# Shaping a nanobody interface against FPV003/FPV258

The target was the putative C-type lectin protein FPV003/FPV258 from Avipoxvirus.

Target sequence: MKSLILIAMLLMLDCANSLNCRGPYTSYNNKCIWVNRLDKMHHKKTYSEASTTCLITFPMGTLARRSLIDNEKDMKFISKFGMGQSLWIRDDKKPEVGKCAYTDGKTFGFSPCNATYGFVCID

Starting nanobody, numbered sequentially along the chain: EVQLVESGGGLVQPGGSLRLSCAASGFTFSKHYISWVRQAPGKGLEWVATISYDSSYIDYVDSVKGRFTISRDNAKKSLYLQMNSLRAEDTAVYYCAKAHDRDPGGFYRGQGTLVTVSS

All structures and outcomes described here come from computational predictions, not from binding measurements.

## The CDR loops and the target's Ile56–Met60 stretch

The first mutant of the nanobody carried isoleucine in place of Tyr57 and serine in place of Asp103, and was predicted to weaken binding greatly. In the parent sequence, Tyr57 of CDR2 lay against the target's Met60, while Asp103 of CDR3 formed a hydrogen bond with the target's His43. The mutant could not be placed reliably on the target, and neither mutation could be blamed individually.

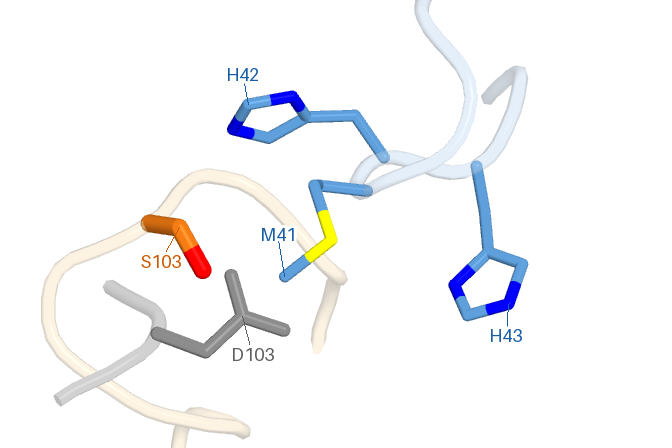
Serine in place of binder Asp103 near target Met41, His42 and His43, with the old side chain in gray, the new one in orange and target residues in blue. Throughout, dashed lines are the polar contacts of just the one model drawn; the description keeps to bonds found in a majority of the models.

With alanine in place of Ser35, the modelled interface deteriorated sharply. This CDR1 serine had rested against the target's Ile56, and without it no dependable binding orientation emerged. Alanine would ordinarily suit a hydrophobic neighbor, so that contact did not explain the loss; perhaps the hydroxyl supported the nanobody's own structure.

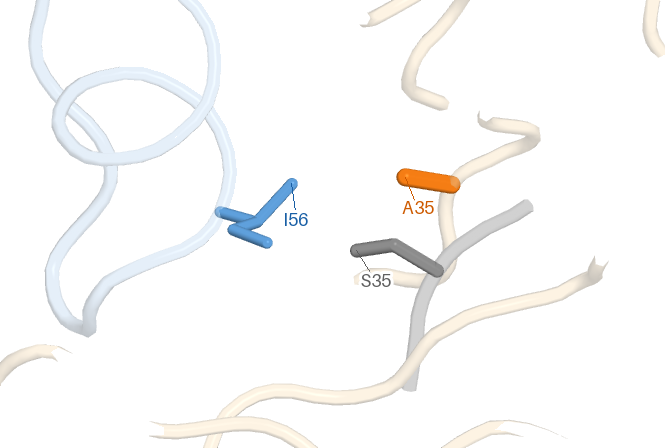
Alanine in place of binder Ser35, beside target Ile56.

Proline in place of Tyr33, together with tyrosine in place of Gly105, underperformed severely in silico. The binder's Tyr33 had contacted target Phe58, and the backbone of Gly105 had hydrogen-bonded to target Lys45. The mutant gave no trustworthy complex. Losing an aromatic contact, constraining CDR1 or crowding CDR3 could each have contributed.

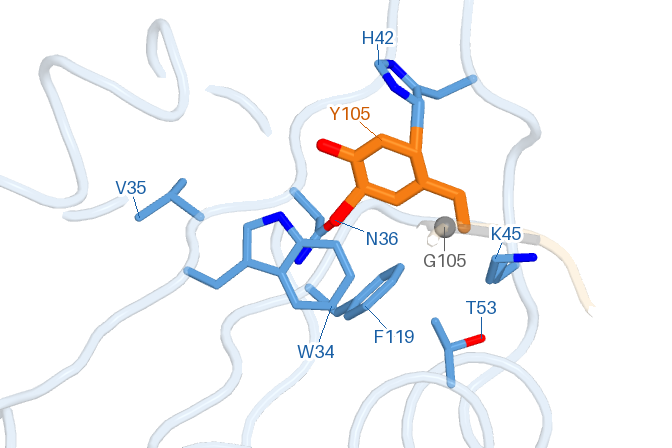
Tyrosine in place of binder Gly105, among target residues including Trp34, Asn36 and Lys45.

## CDR3 and its neighbors

Alanine in place of Asp103 and leucine in place of Pro104 left predicted binding about the same, and were not carried forward. Ala103 exchanged the hydrogen bond to target His43 for contact with target Pro24. The binder's Pro104 had nestled against target Pro24 and Trp34 and made a backbone hydrogen bond to target Thr57, whereas leucine only grazed target Asn36. The bond from binder Gly105 to target Lys45 also disappeared. The contacts did not explain why these losses cost so little.

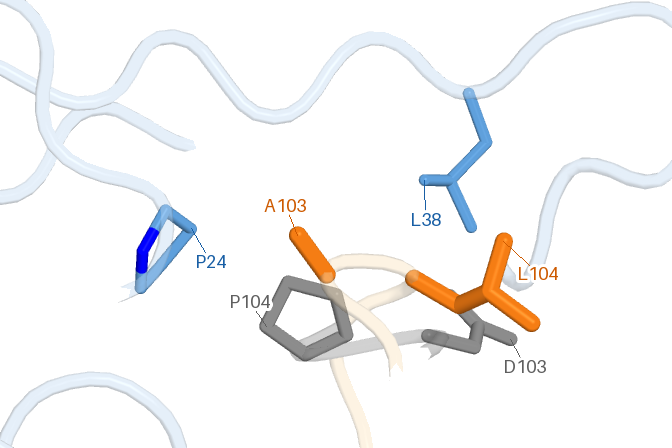
Leucine in place of binder Pro104 and alanine in place of Asp103 near target Pro24 and Leu38, with the old binder superimposed on the new pose.

Threonine in place of Gly105 was predicted to diminish binding. Glycine had bonded through its backbone to target Lys45, but the mutant's placement was too uncertain to assign contacts. Threonine branches close to the backbone and may have disfavored the loop conformation needed here.

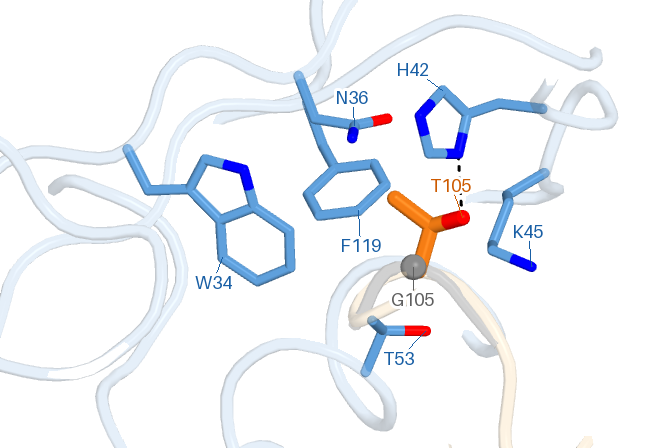
Threonine in place of binder Gly105, with target residues including Trp34, Lys45 and Thr53.

A mutant with aspartate in place of Tyr57 and tyrosine in place of Asp103 fell far below the parent sequence in silico. No credible complex remained to show what became of the contacts with target Met60 and His43. A charge near methionine or a bulky ring near histidine might have been unfavorable, but the two effects could not be separated.

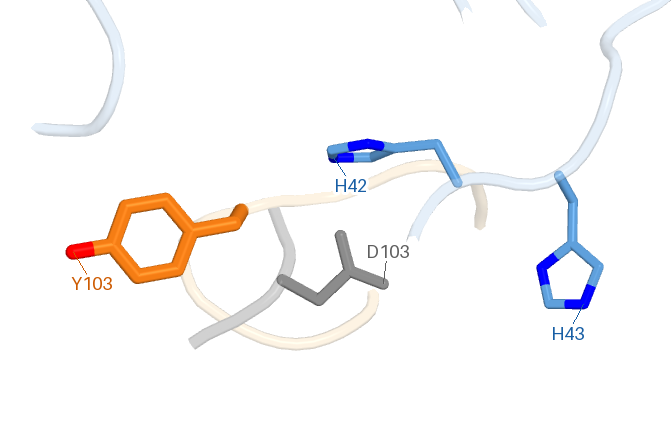
Tyrosine in place of binder Asp103, near target His42 and His43.

Aspartate in place of Tyr33, combined with glutamine in place of Thr50, was predicted to weaken binding markedly. The original residues had touched target Phe58 and Met60, respectively, and the mutant had no well-defined binding mode. More polar side chains were plausibly a poor match for this hydrophobic surface.

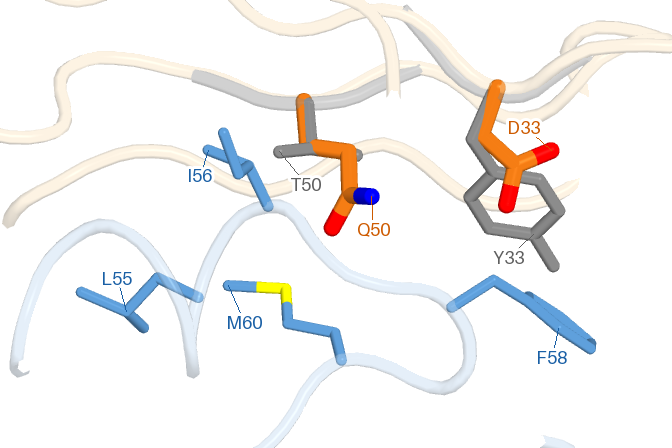
Glutamine in place of binder Thr50 and aspartate in place of Tyr33, overlaid on the earlier design's pose beside target Leu55, Ile56, Phe58 and Met60.

Leucine in place of Ala97 caused a large deterioration of the modelled interface. Alanine, at the base of CDR3, had only brushed target Ile56. A longer side chain might have filled that gap, yet no reliable arrangement was found, suggesting that the site lacked room for leucine.

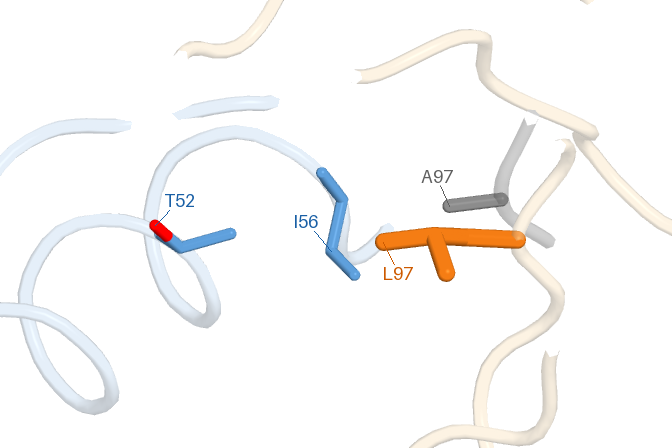
Leucine in place of binder Ala97, near target Thr52 and Ile56.

Glycine in place of Asp103 made no appreciable difference in silico, so the starting design remained the parent sequence. The hydrogen bond to target His43 vanished. The binder's Pro104 also lost its contacts with target Pro24, Trp34 and Thr57, while gaining a backbone hydrogen bond to target Asn36. Asp103 thus appeared dispensable, perhaps because the loop could settle in another way.

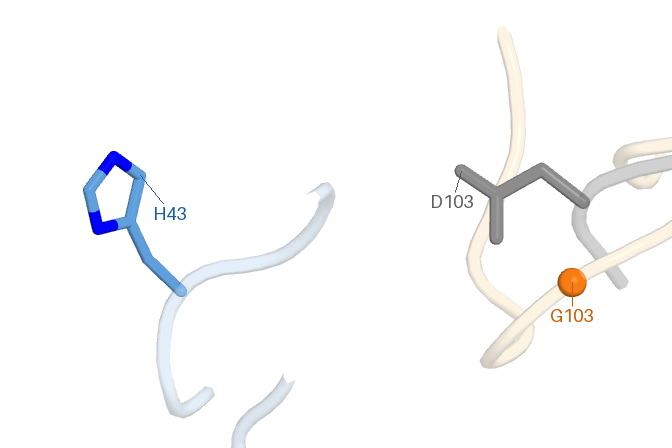
Glycine in place of binder Asp103, beside target His43.

Serine in place of Gly105 and tyrosine in place of Gly106 were together predicted to strengthen binding, and both entered the parent sequence. Ser105 kept the backbone hydrogen bond to target Lys45 and added contact with target Trp34. Whereas Gly106 had scarcely reached that lysine, Tyr106 lay against target His43 and hydrogen-bonded both to it and to the backbone of target Met41. The new side chains seemed to engage surface that the glycines had left unused, although neither could be credited alone.

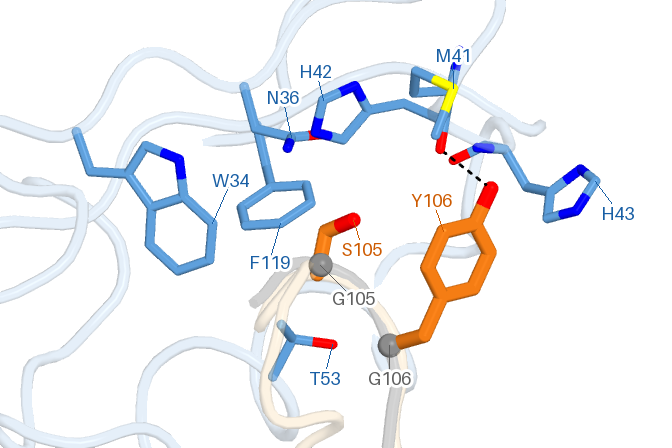
Serine in place of binder Gly105 and tyrosine in place of Gly106, with target residues including Trp34, Met41 and His43.

## CDR2 and the other loops

Proline in place of Tyr57 was predicted to boost binding, and this mutant became the parent sequence. Tyrosine had touched target Met60, whereas proline made no persistent target contact. The gains lay elsewhere: binder Ile58 met target Met60, binder Thr50 regained its starting contact with that methionine, and binder Tyr53 reached target Phe58. Because proline restricts the backbone, it may have positioned CDR2 so that its neighbors fitted better.

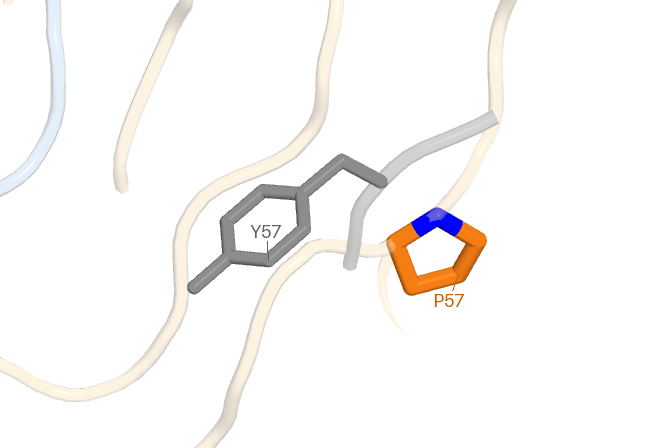
Proline in place of binder Tyr57, with the old binder superimposed on the new pose and no target residue near enough to be drawn.

Alanine in place of Ile58 and glycine in place of Tyr106 greatly underperformed the new parent sequence in silico. Ala58 no longer held target Met60. In the parent's model, Tyr106 had rested against target His42 and His43, but glycine merely skimmed target Lys45. Removing packing surface from two loops probably accounted for the decline, in unknown proportions.

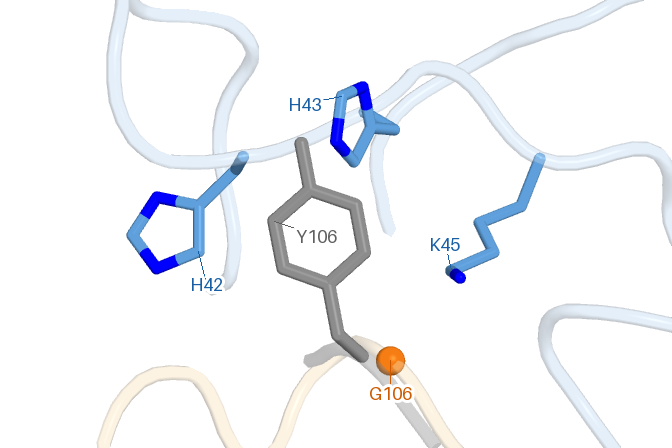
Glycine in place of binder Tyr106, near target His42, His43 and Lys45.

With histidine in place of Ile58 and serine in place of Tyr106, the modelled interface deteriorated severely. His58 made no lasting target contact, and Ser106 touched target His43 and Lys45 only lightly. A new contact between binder Val37 and target Thr52 did not compensate. The result was consistent with a need for hydrophobic bulk at binder position 58, a ring at 106, or both.

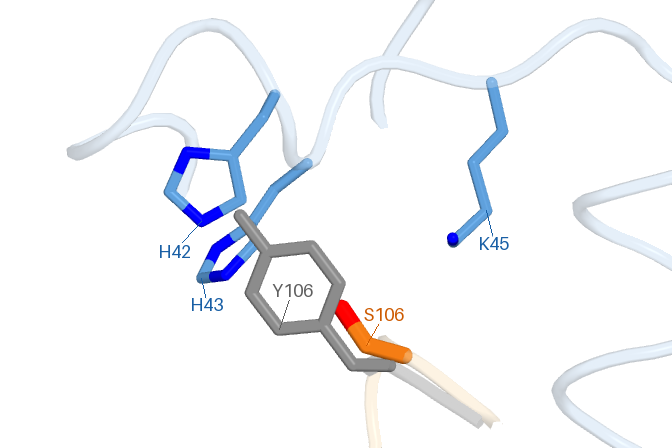
Serine in place of binder Tyr106, near target His42, His43 and Lys45.

Asparagine in place of Tyr33 and arginine in place of Ser105 were predicted to diminish binding greatly. Asn33 still contacted target Phe58. Arg105 preserved the interactions with target Trp34 and Lys45, and added contact with target Asn36 and a salt bridge to target Asp39. These contacts did not explain the outcome. Possible costs included losing the aromatic ring and stripping water from a long, charged side chain.

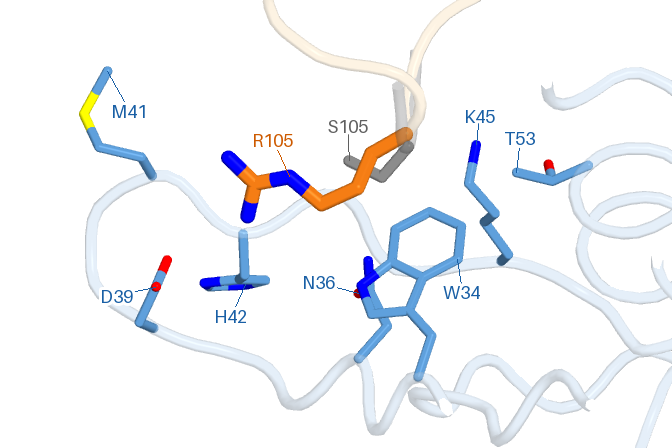
Arginine in place of binder Ser105, with target residues including Trp34, Asn36, Asp39 and Lys45.

## Binder position 58 and the target's Met60

Leucine in place of Ile58 left predicted binding essentially unchanged and was not retained. Like isoleucine, it lay against target Met60, suggesting that either aliphatic shape would serve. Additional contacts, from binder Tyr33 to target Pro59 and from binder Trp47 to target Thr52, brought no clear advantage.

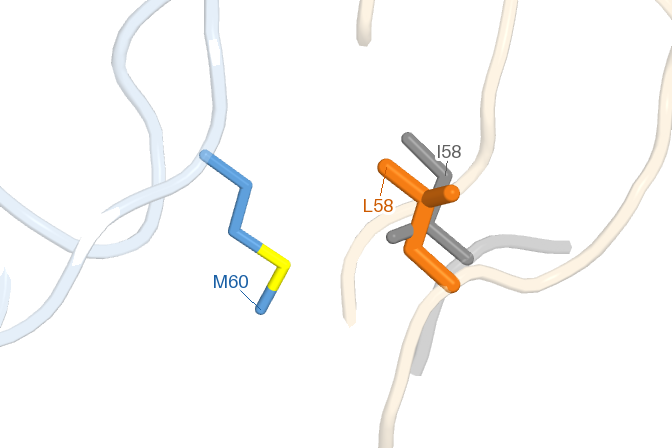
Leucine in place of binder Ile58, beside target Met60.

Glutamate in place of Ile58 was predicted to weaken binding sharply. The position lost its contact with target Met60 and found no stable alternative. A carboxylate favors water or polar partners, which probably made it unsuitable beside methionine's nonpolar side chain.

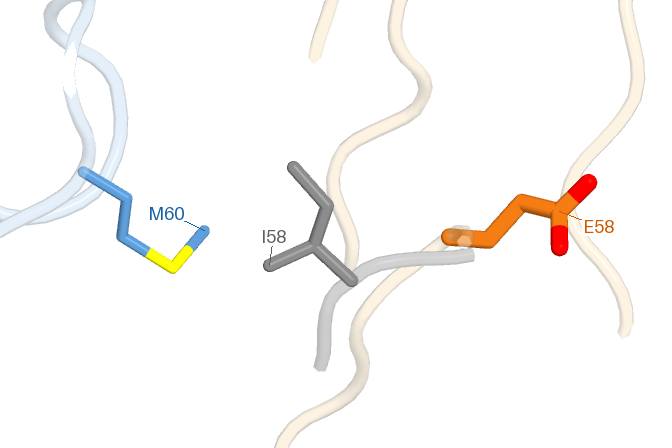
Glutamate in place of binder Ile58, beside target Met60.

The mutant with phenylalanine in place of Ile58 underperformed in silico. The ring did not maintain contact with target Met60, and binder Tyr53 lost its contact with target Phe58. Hydrophobicity alone therefore seemed insufficient, with size and shape also mattering.

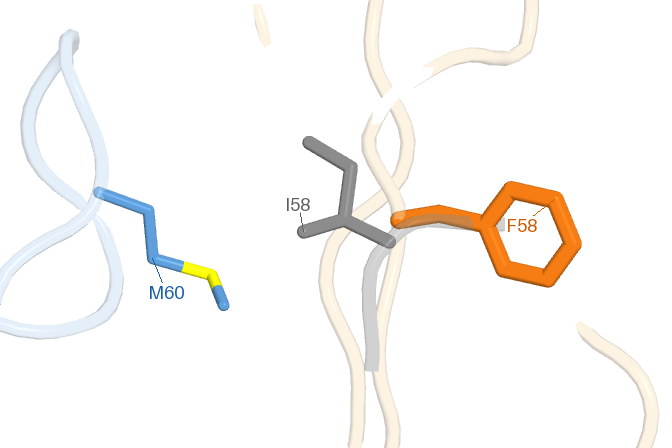
Phenylalanine in place of binder Ile58, beside target Met60.

## The whole interface

The best design carried proline in place of Tyr57, serine in place of Gly105 and tyrosine in place of Gly106. It far outperformed the starting nanobody in silico, although its interface was predicted with only moderate confidence.

Final sequence: EVQLVESGGGLVQPGGSLRLSCAASGFTFSKHYISWVRQAPGKGLEWVATISYDSSPIDYVDSVKGRFTISRDNAKKSLYLQMNSLRAEDTAVYYCAKAHDRDPSYFYRGQGTLVTVSS

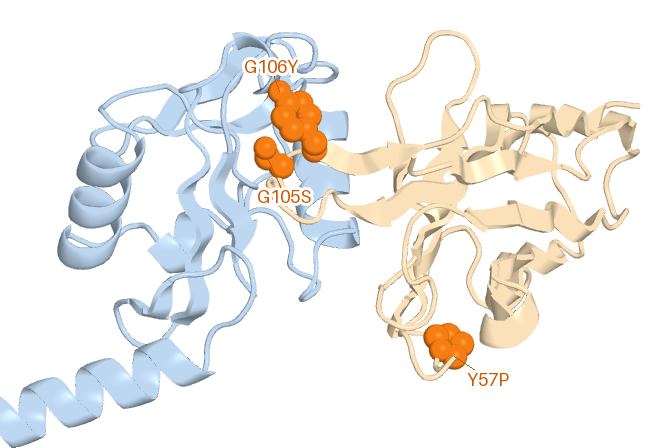
The final complex, with the target in pale blue, the binder in pale orange and side chains that differ from the start as orange spheres.

The predictions favored a binder that covered the target's hydrophobic stretch from Leu55 to Met60. The binder's aromatic Tyr33 and Tyr53 met target Phe58, its Ser35 and Phe107 met target Ile56, and its Trp47, Thr50, Ile58 and Asp59 gathered around target Met60. Binder position 58 did best with isoleucine or leucine, and proline at 57 helped without a steady contact of its own.

In CDR3, the models favored a small serine at 105 paired with tyrosine at 106, facing target Trp34 and the target's His42 and His43, respectively. Backbone hydrogen bonds linked binder Pro104 and Ser105 to target Thr57 and Lys45, and the framework's Leu45 to target Ser48. The binder's Asp103 could give way to glycine at little predicted cost.

Single mutations in the binder argued against alanine at 35, leucine at 97, threonine at 105, and glutamate or phenylalanine at 58. The predictions also favored keeping Tyr33 and Tyr106, though that evidence came only from paired mutations.